# Tuning a minibinder against GerE

An arginine stands at the rim of a patch of valines and leucines on the target, spore germination protein GerE. The binder facing this site has 87 residues. All structures and binding effects described here are computed, not measured in a laboratory.

Target sequence: MKEKEFQSKPLLTKREREVFELLVQDKTTKEIASELFISEKTVRNHISNAMQKLGVKGRSQAVVELLRMGELEL

Starting binder: SLDLDEEKFLNIKSKEGIYEGYRELKAYAKRKGLPELVKILKSGLEDVILYFSEGGKDEELAIKYFAKRLRRGLKKVKEEIEKKKAQ

Backbone model:
């Protein structure tokens, strides 16, 4: 209750969310880059930035946390 | 003959089952001469081990996610074997 009542800002940017929506479908970094019309380096940067915001050290920790929060679906 | 029980991958319900599934699929891919998939499966197992060693939150959800990822890995191994048969 306390953590969400003070802010309405989205945790993830639109691009970060789009990247993770494809990651949970097992899309490769190359496939994600192609679908979003961005570089593979930019995809990796979006993943890293989201991980920092979530306070996790791994991509799978990020995916599971986003699933737990209802931000992603399997 | 096939020495891989594919139906085990459909019913994985524990982290130990995920570890066993990755190790078994990786060994199978190595026997079939699929080195790129061996690398992917090795990295996948390392990722799962790291996740659970950190005391991951919602274990049931993580198991569902990892089991689905492992089943997709199985599908890729089968596809690559079929490609080699067609060559």
């Amino acid at each position: 209750m306390k953590e969400k009542e003070f802010q309405s800002k989205p945790l993830l940017t639109k691009r970060e969310r789009e990247v993770f929506e494809l990651l949970v479908q097992d899309k490769t970094t190359k496939e994600i880059a192609s679908e979003l019309f961005i570089s593979e380096k930019t995809v990796r940067n979006h993943i890293s930035n989201a991980m920092q915001k979530l306070g996790v050290k791994g991509r799978s920790q990020a995916v599971v946390e986003l699933l737990r929060m209802g931000e992603l679906e399997l | 003959s096939l020495d891989l029980d594919e139906e085990k991958f459909l019913n994985i319900k524990s982290k130990e089952g995920i570890y066993e599934g990755y190790r078994e699929l990786k060994a199978y891919a190595k026997r079939k001469g699929l080195p790129e998939l061996v690398k992917i499966l090795k990295s996948g197992l390392e990722d799962v081990i790291l996740y659970f060693s950190e005391g991951g939150k919602d274990e049931e959800l993580a198991i569902k996610y990892f089991a689905k990822r492992l089943r997709r890995g199985l599908k890729k191994v089968k596809e690559e074997i079929e490609k080699k048969k067609a060559q």

At the outset, binder Tyr51, Leu61, Ala62 and Tyr65 cover the patch around target Val64 and Leu67, with binder Asp58 beside the rim arginine, Arg68. Binder Phe66 meets target Ser60, and binder Arg69 and Arg72 reach target Asp26. Each step applies one or two swaps to the working design, the best binder so far.

## 1. E59R and K64L

The E59R/K64L variant is predicted to bind about as strongly as the starting design. Binder loop position 59 has no lasting target contact with either charge, and position 64 only grazes target Leu74 as lysine or leucine. Neither swap is kept.

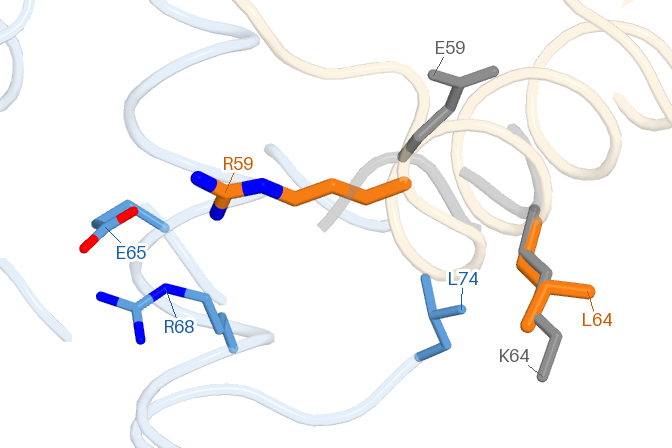
E59R and K64L near target Glu65, Arg68 and Leu74, with old side chains gray, new ones orange and target residues blue. Only one of the repeated predictions is pictured each time, with dashes for its possible hydrogen bonds; the text goes by what most predictions agree on, which may be fewer bonds.

## 2. L61E and F66Q

With L61E and F66Q, predicted affinity is far lower than the working design's. In binder helix 4, Leu61 rests against target Leu67 and Arg68, and Phe66 against target Ser60; the variant cannot be placed reliably. Polar side chains probably cover this surface poorly, though either swap could be responsible. Both are dropped.

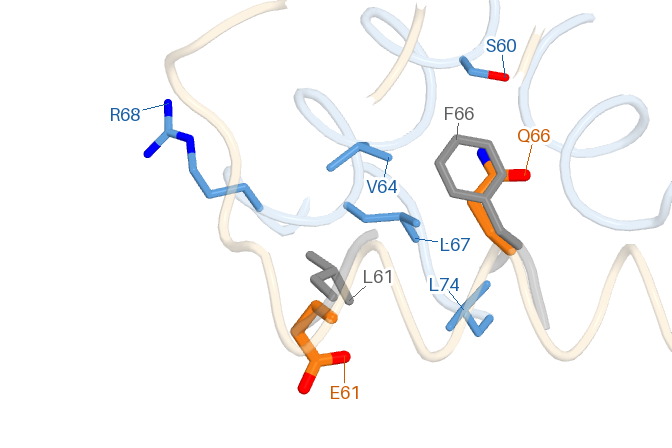
L61E and F66Q overlaid on the earlier pose, with target Ser60, Val64, Leu67 and Arg68.

## 3. Y51F and L61W

Together, Y51F and L61W boost predicted affinity. Phe51, in binder helix 3, keeps the tyrosine's contacts with target Ser60, Gln61 and Val64, while Trp61 keeps the leucine's with target Leu67 and Arg68. Binder Tyr65 now also reaches target Val64, and binder Lys68 meets target Leu74. The broader indole or the loss of a hydroxyl may improve the nonpolar fit, but the effects cannot be separated. Both swaps enter the working design.

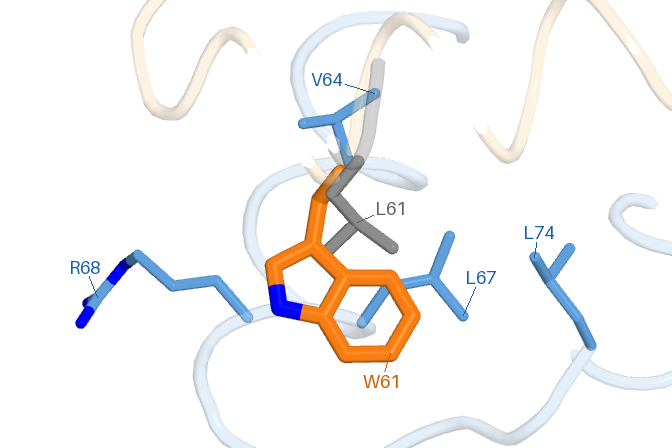
L61W beside target Val64, Leu67, Arg68 and Leu74.

## 4. D58Y

The D58Y variant is expected to bind about equally well. Binder loop residue Asp58 forms a salt bridge with target Arg68 but lies near the like charge of target Glu65. Tyrosine touches both, reaches target Val64 and hydrogen-bonds to Arg68, while binder Tyr65 loses Val64. Gains and losses may cancel, and Asp58 stays.

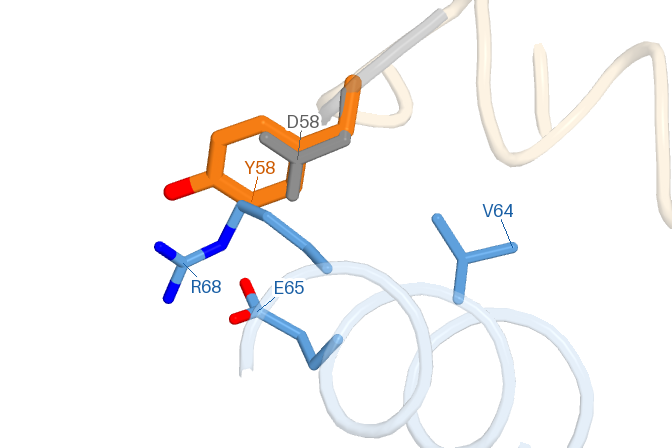
D58Y with target Val64, Glu65 and Arg68.

## 5. F51H

F51H seems, in the prediction, to hurt binding badly. Histidine still meets target Gln61 and Val64 but loses Ser60. Its smaller, more polar ring is probably a poorer cover for this stretch of target helix, and the binder keeps Phe51.

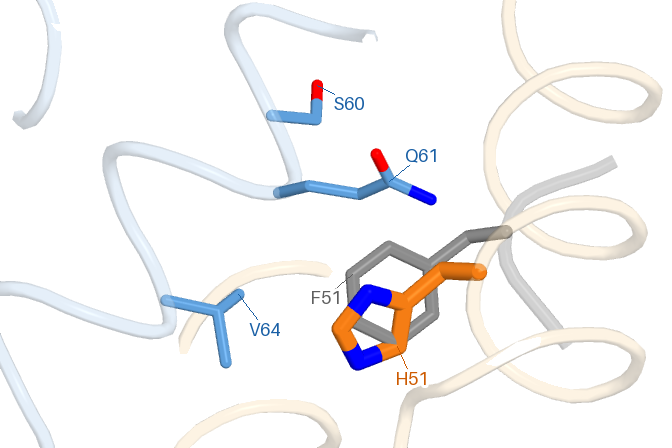
F51H facing target Ser60, Gln61 and Val64.

## 6. W61L and K64A

With W61L and K64A applied, modelled binding is reduced. Leucine retains the tryptophan's contacts with target Leu67 and Arg68, and alanine, like lysine, only brushes target Leu74. However, binder Tyr65 loses target Val64 and Leu67, and binder Lys68 loses Leu74. Tryptophan may support its neighbours' packing, although K64A could contribute to the loss. Neither swap is kept.

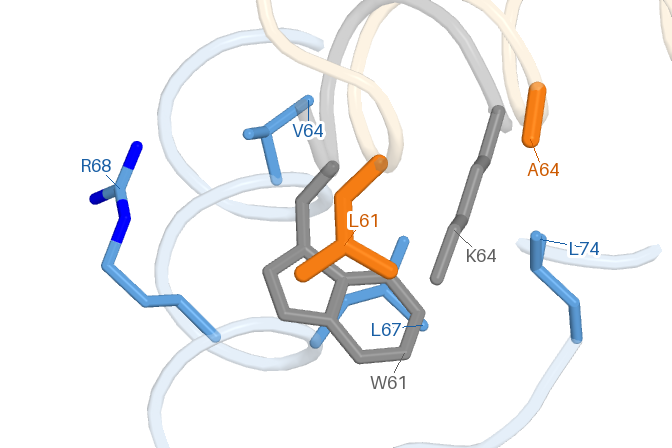
W61L and K64A near target Val64, Leu67, Arg68 and Leu74.

## 7. F66I and K76R

The F66I/K76R variant is predicted to bind far less strongly than the working design. Beforehand, binder Phe66 touches target Ser60 and binder Lys76 has no stable partner; afterwards, no dependable binding arrangement emerges. Branched isoleucine may fill the ring's space poorly, but that swap is not tested alone. Both are discarded.

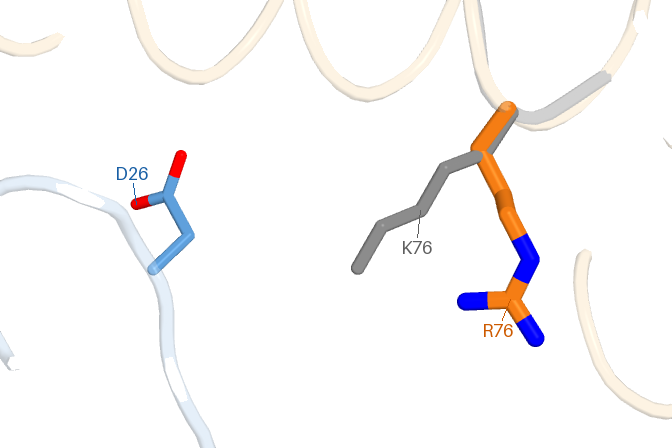
K76R overlaid on the earlier pose, with target Asp26.

## 8. W61F and K64Y

The computed affinity of the W61F/K64Y variant is far lower. Binder Phe61 still meets target Leu67 and Arg68, and binder Tyr64 sits against target Leu74, which lysine only grazed. Yet binder Tyr65 loses target Val64 and binder Lys68 loses Leu74, as in step 6. The smaller ring at 61 or the added bulk at 64 may unsettle this packing. The working design stands.

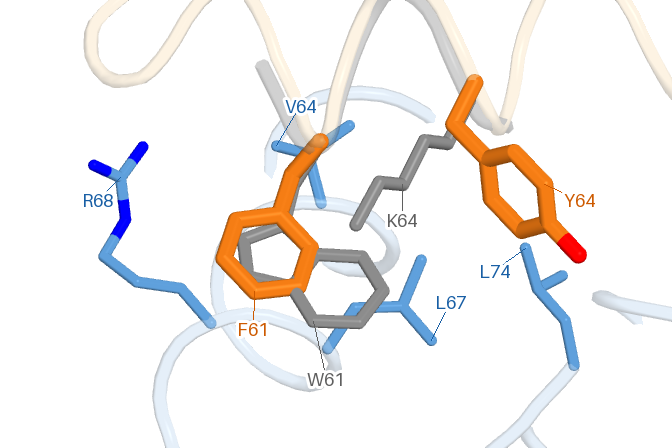
W61F and K64Y beside target Val64, Leu67, Arg68 and Leu74.

## 9. A62T and R72Y

A62T with R72Y severely compromises predicted affinity. Binder Ala62 fits against target Val64, while binder Arg72 forms a salt bridge with target Asp26, lies along Gln25 and hydrogen-bonds to the Val24 backbone. The variant has no trustworthy placement and is dropped. Threonine may crowd the valine, and tyrosine cannot supply the positive charge.

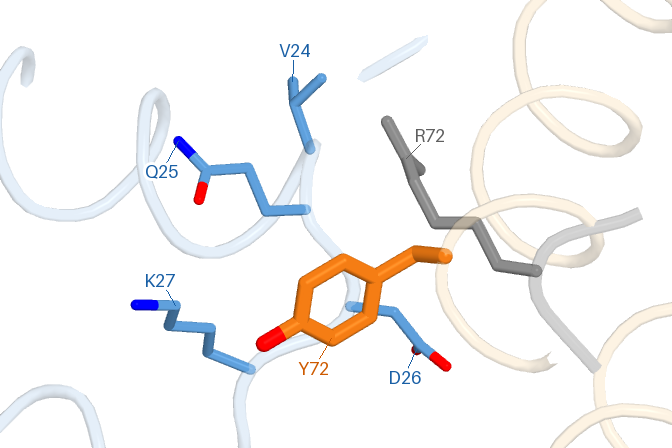
R72Y with target Val24, Gln25, Asp26 and Lys27.

## 10. Y65E and R72E

The Y65E/R72E variant is expected to bind far worse. Binder Tyr65 spans target Val24, Ser60, Val63, Val64 and Leu67, so glutamate would bring charge onto a largely nonpolar surface. Reversing binder Arg72's charge would likely repel target Asp26. The variant's position on the target is uncertain, and both swaps are rejected.

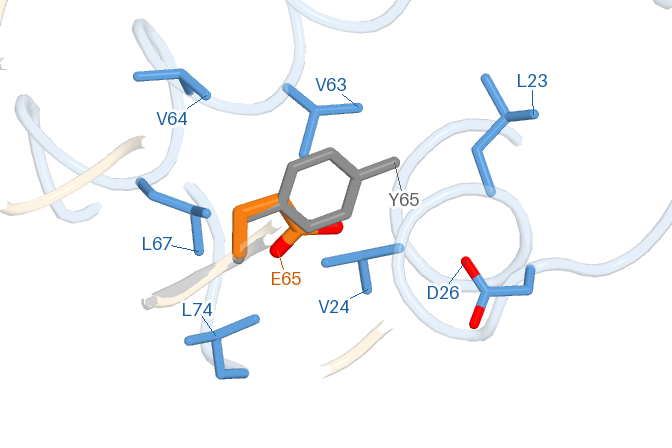
Y65E overlaid on the earlier pose, among target Val24, Val63, Val64 and Leu67.

## 11. K76N

K76N appears to hurt modelled binding. Neither lysine nor asparagine at this site in binder helix 4 holds a steady contact with the target, so the contacts do not explain the loss. Lys76 stays.

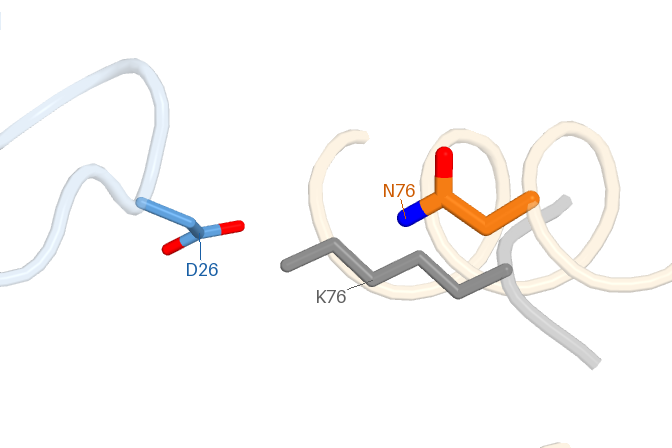
K76N shown with target Asp26.

## 12. F51M

With F51M applied, predicted binding is greatly reduced. Methionine touches target Ser60, Gln61 and Val64 just as phenylalanine does, so the contacts alone give no reason. Since tyrosine is tolerated and histidine is not, a rigid six-membered ring may be what suits this position. The binder keeps Phe51.

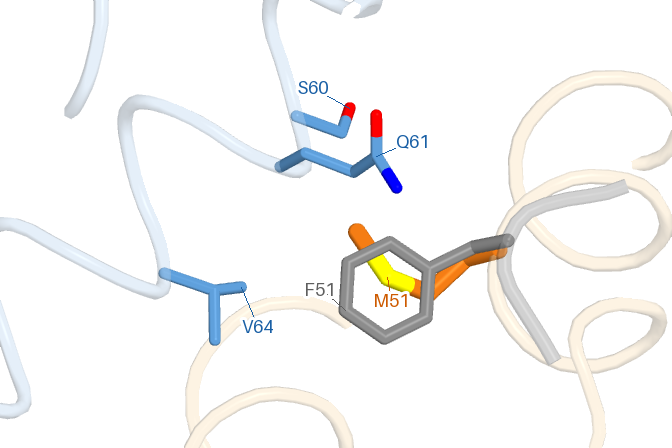
F51M facing target Ser60, Gln61 and Val64.

## 13. A62V and R72H

The A62V/R72H variant is computed to bind far less strongly than the working design. It finds no convincing placement and is discarded. Valine may be too bulky where binder Ala62 meets target Val64, and short, mostly neutral histidine is unlikely to reproduce arginine's bonds to target Asp26 and Val24. As in step 9, the two effects are entangled.

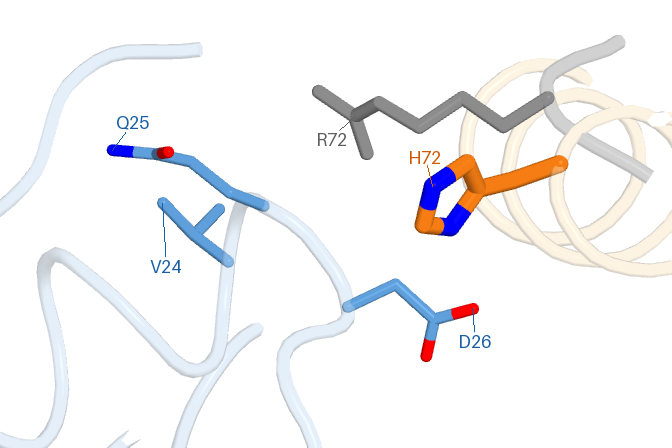
R72H beside target Val24, Gln25 and Asp26.

## 14. D58P

The predicted affinity of the D58P variant is higher than the working design's. Proline has no lasting target contact, giving up aspartate's salt bridge with target Arg68 and its unfavourable closeness to target Glu65. Binder Glu59 now pairs with Arg68, and binder Glu54 gains contact with target Lys57 and a backbone hydrogen bond to target Gln61. Binder Tyr65 leaves target Ser60. Proline may set the loop in a shape that presents its neighbours better than aspartate or tyrosine does. D58P is carried forward.

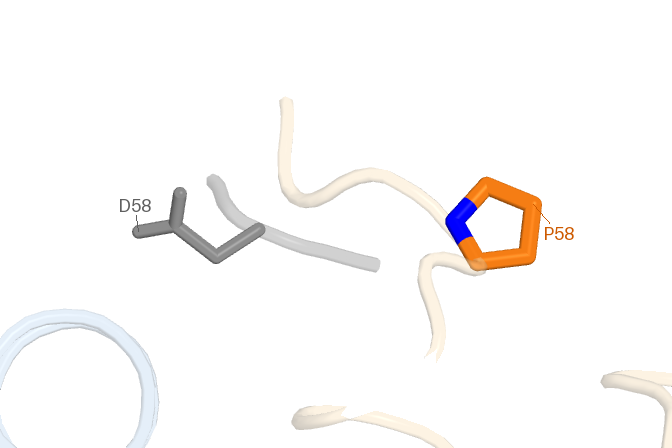
D58P, with the previous binder overlaid on the new pose.

## 15. Y22F and S43N

Y22F and S43N leave predicted affinity about unchanged. These sites, in binder helices 2 and 3, do not engage the target before or after. Binder Tyr65 slips off target Leu74 at no evident cost. Neither swap is adopted.

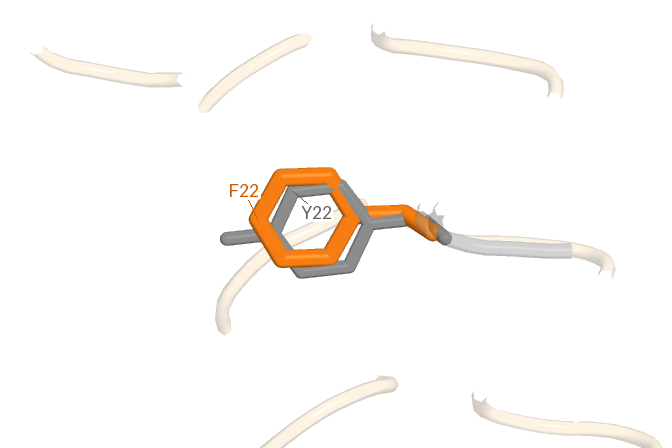
Y22F, with no target residue near enough to draw.

## 16. G44Y and K85L

The G44Y/K85L variant is expected to bind far worse. Neither site has a steady target contact in either form. Binder Trp61 loses target Leu74, while binder Tyr65 and Arg72 gain packing against target Ser60 and Asp26 respectively, which hardly explains so large a drop. Tyrosine in place of glycine might crowd binder helix 3. Both swaps are dropped.

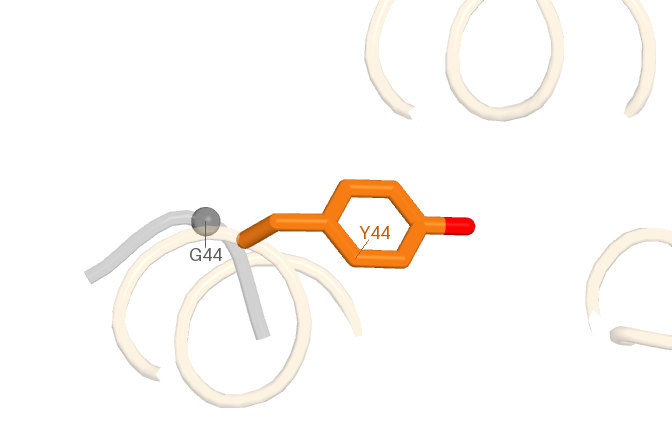
G44Y, with no target residue within drawing range.

## 17. Y65I and R72H

Y65I with R72H seems to hurt computed binding severely. The variant cannot be positioned with confidence and is rejected. Isoleucine probably lacks tyrosine's reach across target Val24, Val63, Val64, Leu67 and Leu74, and histidine probably forfeits the salt bridge with target Asp26. Either could account for the loss.

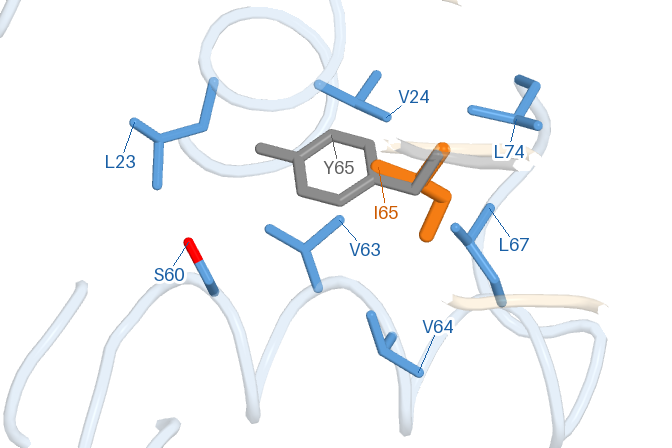
Y65I overlaid on the earlier pose, among target Val24, Val63, Val64, Leu67 and Leu74.

## 18. K83R

With K83R applied, predicted binding is maintained. The swap preserves a positive charge near the end of binder helix 4, where neither side chain engages the target. Lys83 stays.

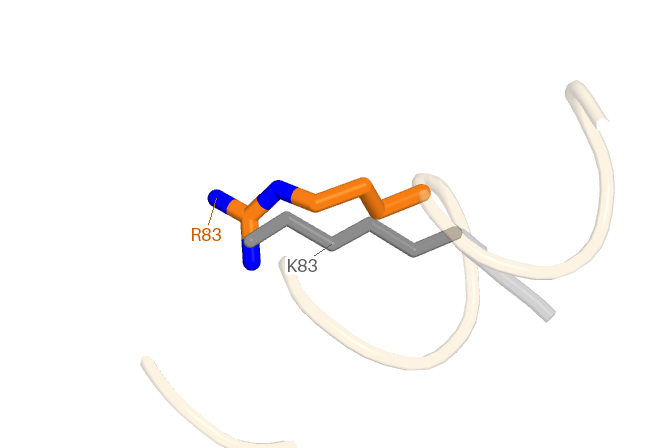
K83R, with no target residue close enough to show.

## What the predictions favor

The best design carries Y51F, D58P and L61W. It is predicted to bind far better than the starting binder, with a confidently modelled interface.

Final binder: SLDLDEEKFLNIKSKEGIYEGYRELKAYAKRKGLPELVKILKSGLEDVILFFSEGGKPEEWAIKYFAKRLRRGLKKVKEEIEKKKAQ

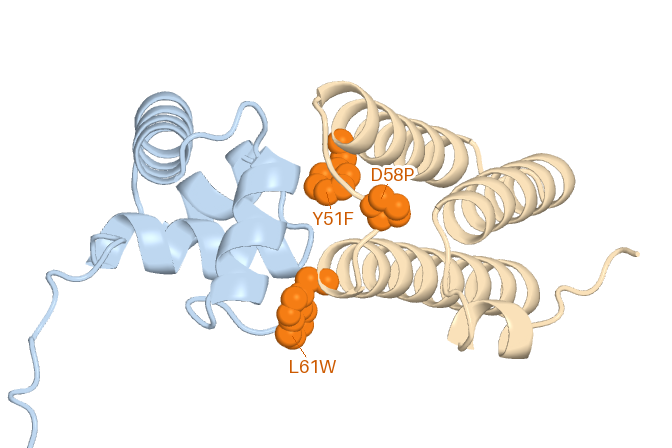
The final complex, with the target pale blue, the binder pale orange and side chains changed from the start as orange spheres.

The predictions favor aromatic cover for GerE's nonpolar patch: binder Phe51 over target Ser60, Gln61 and Val64, binder Trp61 over target Leu67, Arg68 and Leu74, and binder Tyr65 across the valines and leucines. A small Ala62 and an aromatic Phe66 complete the binder's face.

At the edges they favor complementary charges, with binder Arg69 and Arg72 at target Asp26, and binder Glu59 at target Arg68. Proline at binder position 58 appears to help indirectly, through the shape of the loop.

On the binder, they argue against histidine or methionine at 51 and asparagine at 76, each tested alone. Paired swaps, where blame is less certain, also discourage shrinking Trp61, enlarging Ala62 or Gly44, removing the rings at 65 and 66, and replacing Arg72.